The target is 4a-hydroxytetrahydrobiopterin dehydratase from Nitrosomonadaceae.

Target sequence: MDENAEQLWICKDHPPSLFRRFQFDGYNSLRIFLDRLADLSKETEYYPDISFGLNYANITVYASNEKVLSEDDKAFAQRVDELIDPT

Starting nanobody (VHH) binder, numbered sequentially along the chain: QVQLQESGGGLVQAGSSLRLACAATGSIFRILAMGWYRQAPGKQRGMVAIILDSGRTYYADSVKGRFTISRDNAKNTVYLQMNSLKPEDTATYYCHALIASSDDDDDDVTDYWGQGTQVTVSS

Folding the sequences together gives this model.
């Protein structure tokens, strides 16, 4: 049931970024995730690139300095991971 | 069947404004989300702005404060108001929508893309 359990952020070089695809059971779960992500983005002033369909969201965190991924970039990605399992 | 039709693109000078529109027609029960994406030559398609059926909006950091997405539910149309245009905004702009064709939960939900409209901003 945990379809996201083995997915990891993929490091890309062109441009430097972290990419992860999140899976959902349907639109309601996706919308809750997107709402939580919007709140996280407002709190942190960190705005990832987002695309989605019915049951997935593709999230891209670009390197904030546009040259190399920073520890802050990676920390944001970890906080996004925490949005999919509120227990 | 649903069709998305974009309008409002063109060639403008830097600092100008444009308003894009995307109208959805066809077998539409409910539009769950609409948005705009853009692609410049040699680049990947990226998000510009998204609006959900709740009214919640999302913007790419590069356009925040300059672009405003809005929706007219009566016309099934989404708008992108683009102010203070820069040459970097030059791209093909694509409309995207997640649409339910009937009242049957998620069974008839799928996404649709427009054919794209060109925006060119000269310096």
């Amino acid at each position: 049931m945990d379809e996201n359990a083995e997915q990891l952020w993929i490091c890309k070089d062109h441009p430097p970024s972290l990419f992860r695809r999140f899976q959902f059971d349907g639109y309601n779960s996706l919308r809750i995730f997107l709402d939580r992500l919007a709140d996280l983005s407002k709190e942190t002033e960190y705005y990832p690139d987002i695309s989605f369909g019915l049951n997935y969201a593709n999230i891209t965190v670009y390197a904030s300095n546009e040259k190399v991924l920073s520890e802050d970039d990676k920390a944001f990605a970890q906080r996004v991971d925490e949005l999919i399992d509120p227990t | 069947q649903v069709q998305l039709q974009e309008s409002g693109g063109g060639l403008v000078q830097a600092g100008s404004s444009l308003r894009l529109a995307c109208a959805a027609t066809g077998s539409i029960f409910r539009i769950l989300a609409m948005g705009w994406y853009r692609q410049a030559p040699g680049k990947q398609r990226g998000m510009v702005a998204i609006i959900l059926d709740s009214g919640r909006t999302y913007y790419a950091d590069s356009v925040k404060g300059r672009f405003t997405i809005s929706r007219d539910n009566a016309k099934n149309t989404v708008y992108l108001q683009m102010n203070s245009l820069k040459p970097e905004d030059t791209a093909t702009y694509y409309c995207h929508a997640l649409i339910a064709s009937s009242d049957d939960d998620d069974d008839d939900v799928t996404d649709y893309w427009g054919q794209g409209t060109q925006v060119t901003v000269s310096s």

All structures and binding effects here are computed rather than measured.

The Y58F variant is predicted to bind far more tightly than the starting design, the initial reference. In CDR2, Tyr58 hydrogen-bonds to the backbone of target Leu34 and lies against target Leu34, Ala38 and Ile50. Phe58 gives up that bond and sits against target Leu37, Ala38 and Ile50, while binder Ser54 gains a hydrogen bond to target Asp35. This nonpolar patch probably suits a side chain with no hydroxyl to bury. The design becomes the reference.

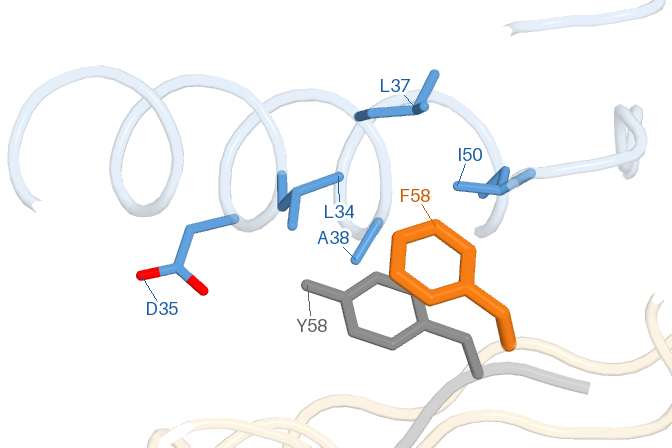
Y58F, with the old side chain in gray, the new one in orange, and target Leu34, Asp35, Leu37, Ala38 and Ile50 in blue. Here and below, any dashes link polar atoms that lie close in one sampled model; a bond that most other predictions lack is treated as absent in the text.

With D53P, predicted binding comes out weaker than for the reference. Asp53 in CDR2 makes a hydrogen bond to target Tyr27 and a salt bridge with target Arg31, whereas proline only grazes them. Losing these polar interactions likely outweighs a new hydrogen bond from binder Asp106 to the backbone of target Asn28. Asp53 stays.

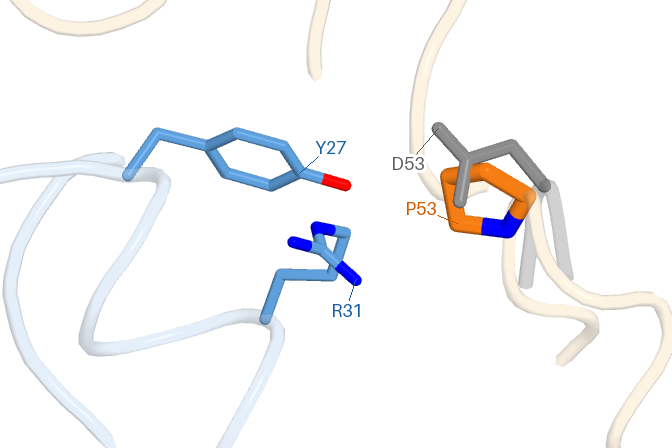
D53P beside target Tyr27 and Arg31.

The substitution under evaluation is L52F, and the result is a far looser predicted binder than the reference. Leu52 in CDR2 rests on target Leu34, and the ring also reaches target Phe52. However, binder Ser54 loses its bond to target Asp35, and binder Phe58 leaves target Leu37. The extra bulk may unsettle its neighbours, and it is not kept.

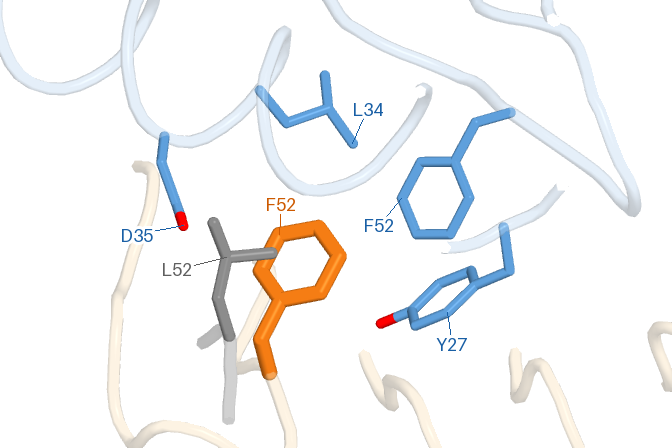
L52F with target Tyr27, Leu34, Asp35 and Phe52.

In the predictions, the L98V variant seems to bind more strongly than the reference. Leu98 in CDR3 touches target Tyr27, Phe52 and Gly53, and valine keeps only the aromatic partners. Binder Asp111 also replaces binder Val109 against target Leu54. A more compact hydrophobic side chain may fit better beside the rings. This design, carrying Y58F and L98V, becomes the reference.

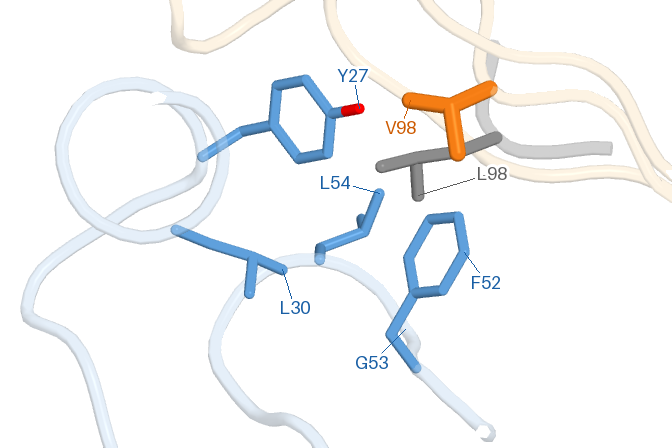
L98V among target Tyr27, Leu30, Phe52, Gly53 and Leu54.

The L32R variant is expected to bind about as tightly as the reference. At this CDR1 position, arginine lies against target Tyr27 as leucine does, but brings a positive charge near target Arg31. Binder Val98 gains contact with target Leu54, which may offset some repulsion. The reference keeps Leu32.

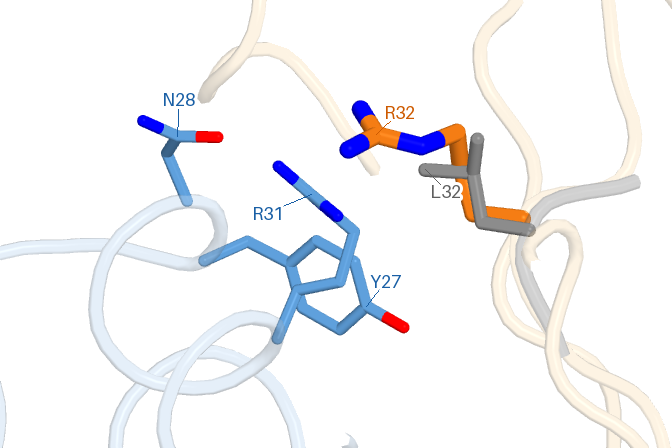
L32R near target Tyr27, Asn28 and Arg31.

With R56M, computed binding is far weaker than for the reference. Arg56 in CDR2 runs along target Asp35, Ala38 and Asp39, forming salt bridges with the aspartates. The methionine design cannot be placed reliably on the target, so its contacts are unknown. Loss of the positive charge facing this acidic stretch of helix is the likely cause, and the substitution is dropped.

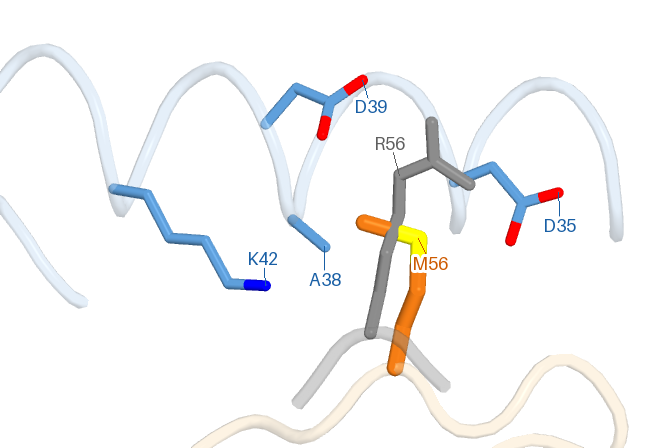
R56M with target Asp35, Ala38, Asp39 and Lys42.

The design under evaluation carries V98D, and it is modelled as a far looser binder than the reference. Binder Val98 sits against target Tyr27 and Phe52, but with aspartate no trustworthy binding arrangement emerges. Burying a carboxylate against these rings would probably strip away its water with little in return. Val98 stays.

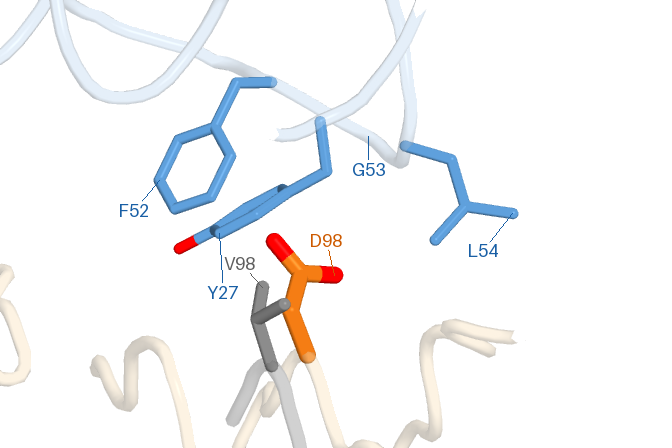
V98D with target Tyr27, Phe52, Gly53 and Leu54.

The R56K variant appears, by computation, to bind more strongly than the reference. Like arginine, lysine lies along target Asp35, Ala38 and Asp39, and it keeps the salt bridge to Asp39, though not the one to Asp35. Retaining the charge plausibly explains why it fares so differently from methionine, but the contacts do not explain its advantage over arginine. R56K joins Y58F and L98V in the reference.

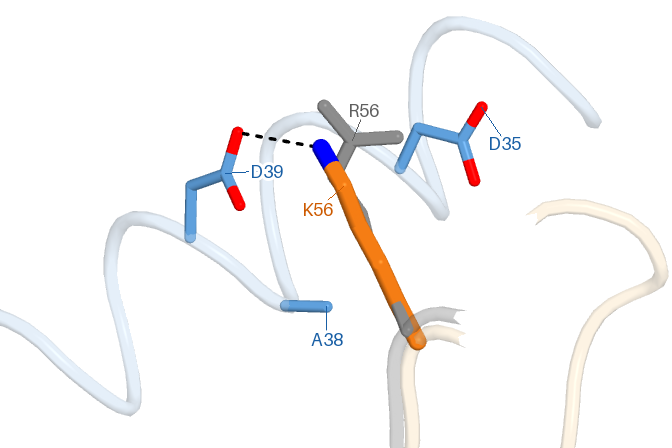
R56K beside target Asp35, Ala38 and Asp39.

The T110Y variant is predicted to bind about as tightly as the reference. Threonine and tyrosine alike only brush target Leu54 from this CDR3 position, so the large ring apparently finds no useful surface to cover. The reference is unchanged.

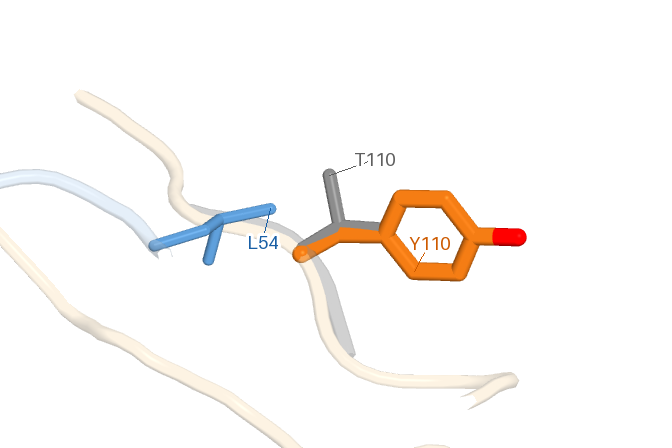
T110Y near target Leu54.

With F58L, modelled binding comes out about equal to the reference. Binder Phe58 here contacts target Leu34, Leu37, Ala38 and Ile50, while leucine reaches only Ala38 and Ile50. Together with Y58F, this suggests that being nonpolar matters more here than being aromatic. Phe58 is retained.

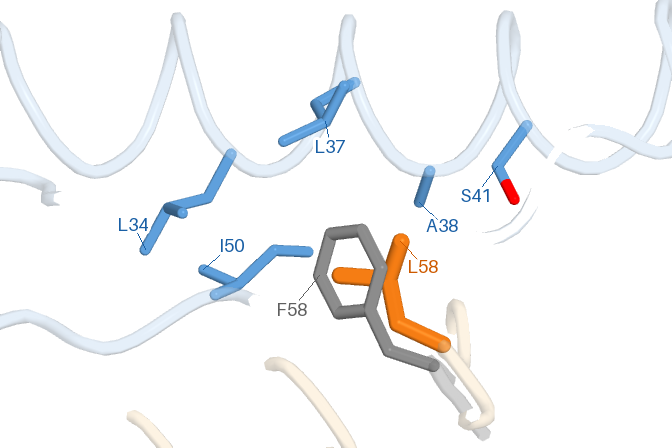
F58L among target Leu34, Leu37, Ala38, Ser41 and Ile50.

The substitution being evaluated is L32I, and it gives a far looser predicted binder than the reference. Isoleucine keeps leucine's contact with target Tyr27 and also touches target Arg31. Binder Asp53 loses its salt bridge to that arginine, and binder Tyr37 and Phe58 separate from target Ser51 and Leu34, respectively. Branching at the beta carbon, next to the backbone, may distort how CDR1 sits. Leu32 stays.

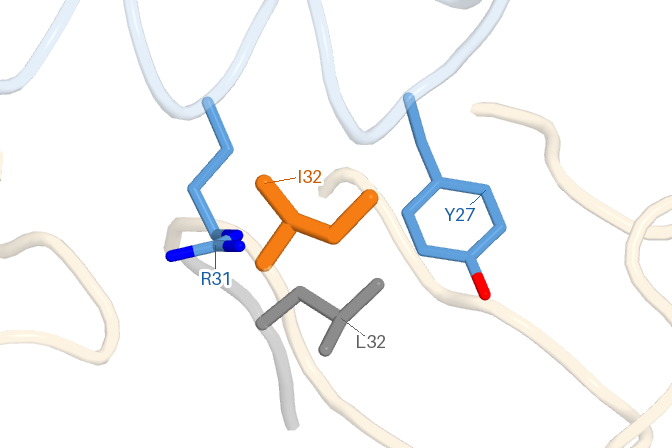
L32I beside target Tyr27 and Arg31.

In the predictions, the L32G variant seems to bind about as strongly as the reference. Glycine gives up most of the contact with target Tyr27, but binder Ala33 gains a backbone hydrogen bond to that residue. Binder Asp53 also bonds to it, and touches target Arg31 without their salt bridge. These rearrangements may compensate for the missing side chain. The substitution is not carried forward.

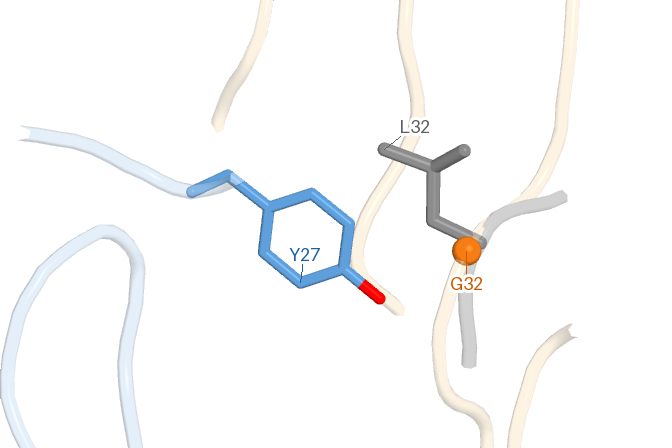
L32G beside target Tyr27.

The D111R variant is expected to bind less tightly than the reference. Asp111 in CDR3 rests against target Leu54, whereas arginine meets target Gly53 instead. The longer side chain may fit this target loop less well, although the effects of size and charge cannot be separated. Asp111 stays.

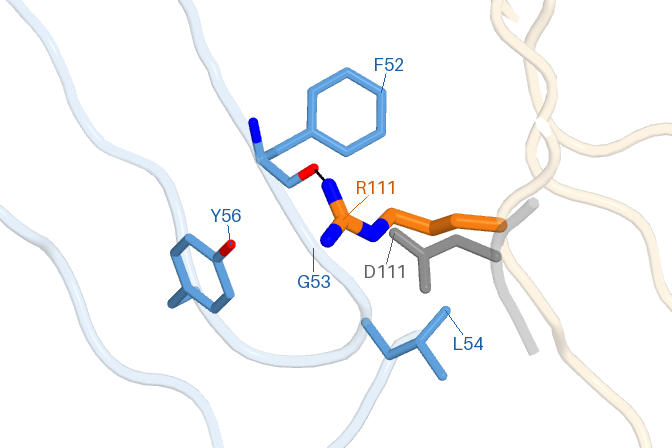
D111R with target Phe52, Gly53, Leu54 and Tyr56.

With S54Q, predicted binding comes out weaker than for the reference. Ser54 in CDR2 hydrogen-bonds to target Asp35, while glutamine hardly engages that residue or target Arg31. The salt bridge from binder Asp53 to target Arg31 also disappears. Glutamine is probably too long to reproduce serine's close-range bond, and it is not kept.

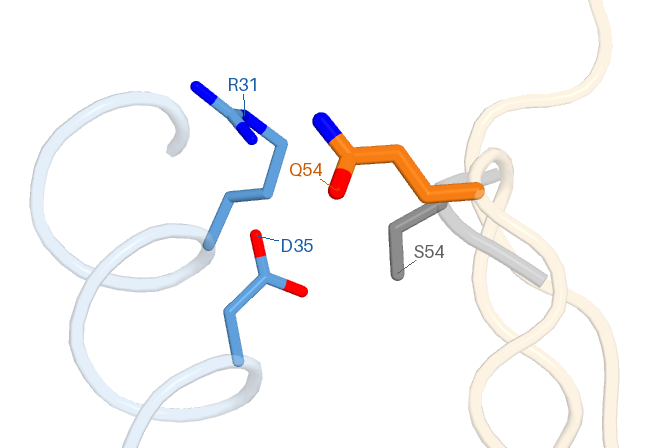
S54Q near target Arg31 and Asp35.

The design being evaluated carries S54H, and it is computed to be a far looser binder than the reference. Histidine preserves the hydrogen bond to target Asp35 and adds contact with target Arg31, but binder Leu52 and Lys56 lose their packing against target Asp35 and Asp39, respectively. The bond alone seems insufficient, and serine's small size may be what lets its neighbours settle. Ser54 stays.

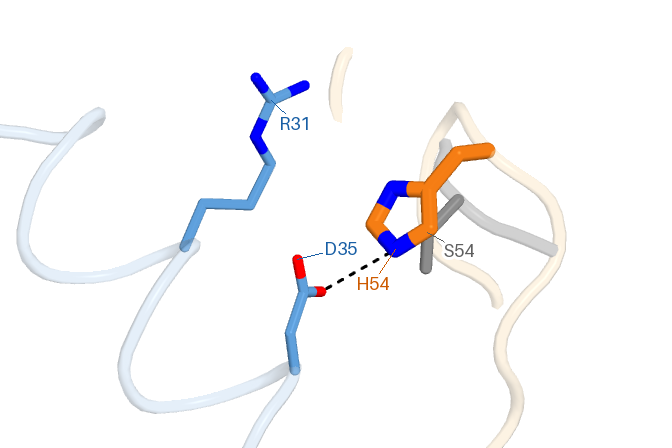
S54H near target Arg31 and Asp35.

The L32V variant appears, by computation, to bind far less strongly than the reference. Valine still touches target Tyr27, but binder Asp61 parts from target Tyr47 and binder Asp111 from target Leu54. Since arginine and glycine are tolerated while isoleucine and valine are not, beta branching is a likelier cause than size. The reference keeps Leu32.

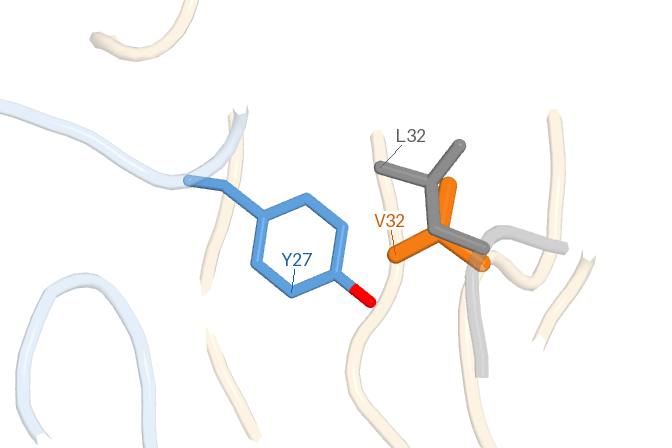
L32V beside target Tyr27.

The L52F variant, now made alongside L98V and R56K, is predicted to bind far less tightly than the reference. Binder Leu52 lies against target Leu34 and Asp35. Phenylalanine keeps Leu34 but trades Asp35 for target Arg31 and Phe52. The same outcome in both backgrounds suggests that the ring is too bulky, even though it reaches more of the target. Leu52 stays.

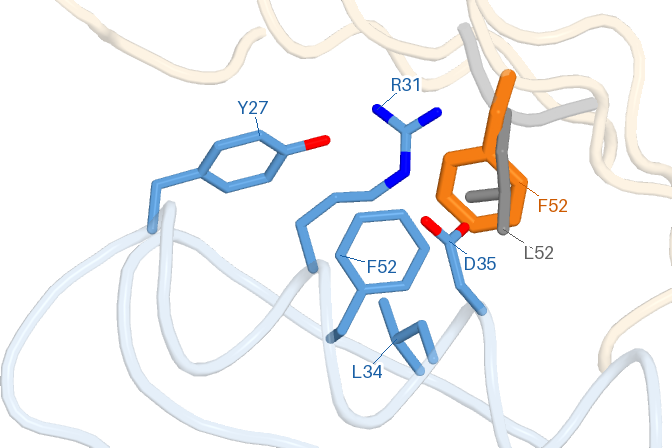
L52F with target Tyr27, Arg31, Leu34, Asp35 and Phe52.

With K56S, modelled binding is far weaker than for the reference. Serine hydrogen-bonds to target Asp35 but loses lysine's packing along the helix and its salt bridge to target Asp39. As with methionine, the result points to a need for positive charge here. Lys56 is retained.

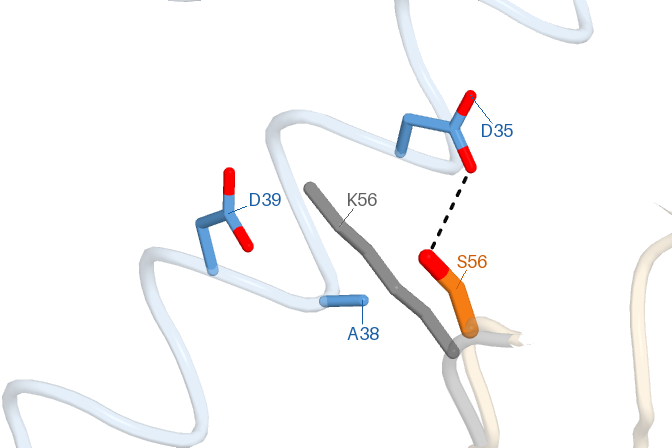
K56S beside target Asp35, Ala38 and Asp39.

The substitution under evaluation is D53N, and the resulting binder is predicted to be far looser than the reference. Asparagine resembles aspartate in shape but loses the salt bridge to target Arg31 and finds no lasting partner. Binder Lys56 and Phe58 also slip from target Asp35 and Leu34, respectively. The negative charge probably helps seat CDR2, consistent with the proline result. Asp53 stays.

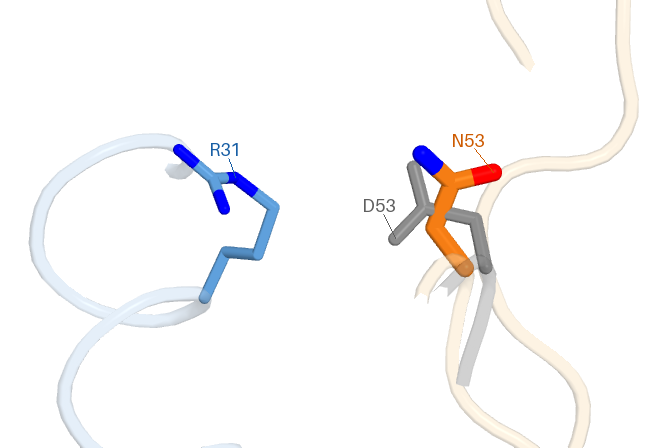
D53N near target Arg31.

The best design overall carries Y58F, L98V and R56K. It is predicted to bind far more tightly than the starting nanobody, and its interface is modelled with confidence.

Final sequence: QVQLQESGGGLVQAGSSLRLACAATGSIFRILAMGWYRQAPGKQRGMVAIILDSGKTFYADSVKGRFTISRDNAKNTVYLQMNSLKPEDTATYYCHAVIASSDDDDDDVTDYWGQGTQVTVSS

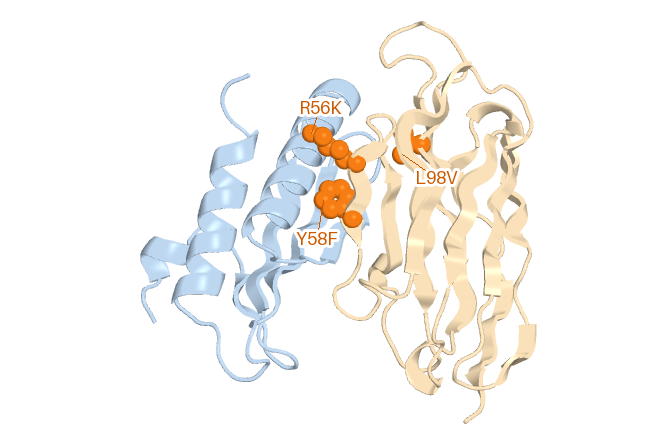
The whole final complex, with the target in pale blue, the binder in pale orange and side chains that differ from the start as orange spheres.

The predictions favor a binder whose CDR2 matches the target helix running through Arg31 to Asp39. That means a negative Asp53 facing target Arg31, a small hydrogen-bonding Ser54 at target Asp35, and a positive residue at position 56, preferably lysine, reaching target Asp39. Leucine is preferred to phenylalanine at binder position 52, and position 58 does best with a nonpolar phenylalanine or leucine against target Ala38 and Ile50. In CDR3, a compact hydrophobic Val98 suits target Tyr27 and Phe52. Binder framework residues Tyr37, Met47, Asp61 and Lys64 meet the target segment from Tyr47 to Ser51, but their preferences are untested.

The predictions disfavor removing the charge at binder position 53 or 56, enlarging 52 or 54, and placing aspartate at 98 or arginine at 111. Binder position 110 tolerates tyrosine without benefit, and position 32 accepts leucine, arginine or glycine, but fares much worse with beta-branched isoleucine or valine.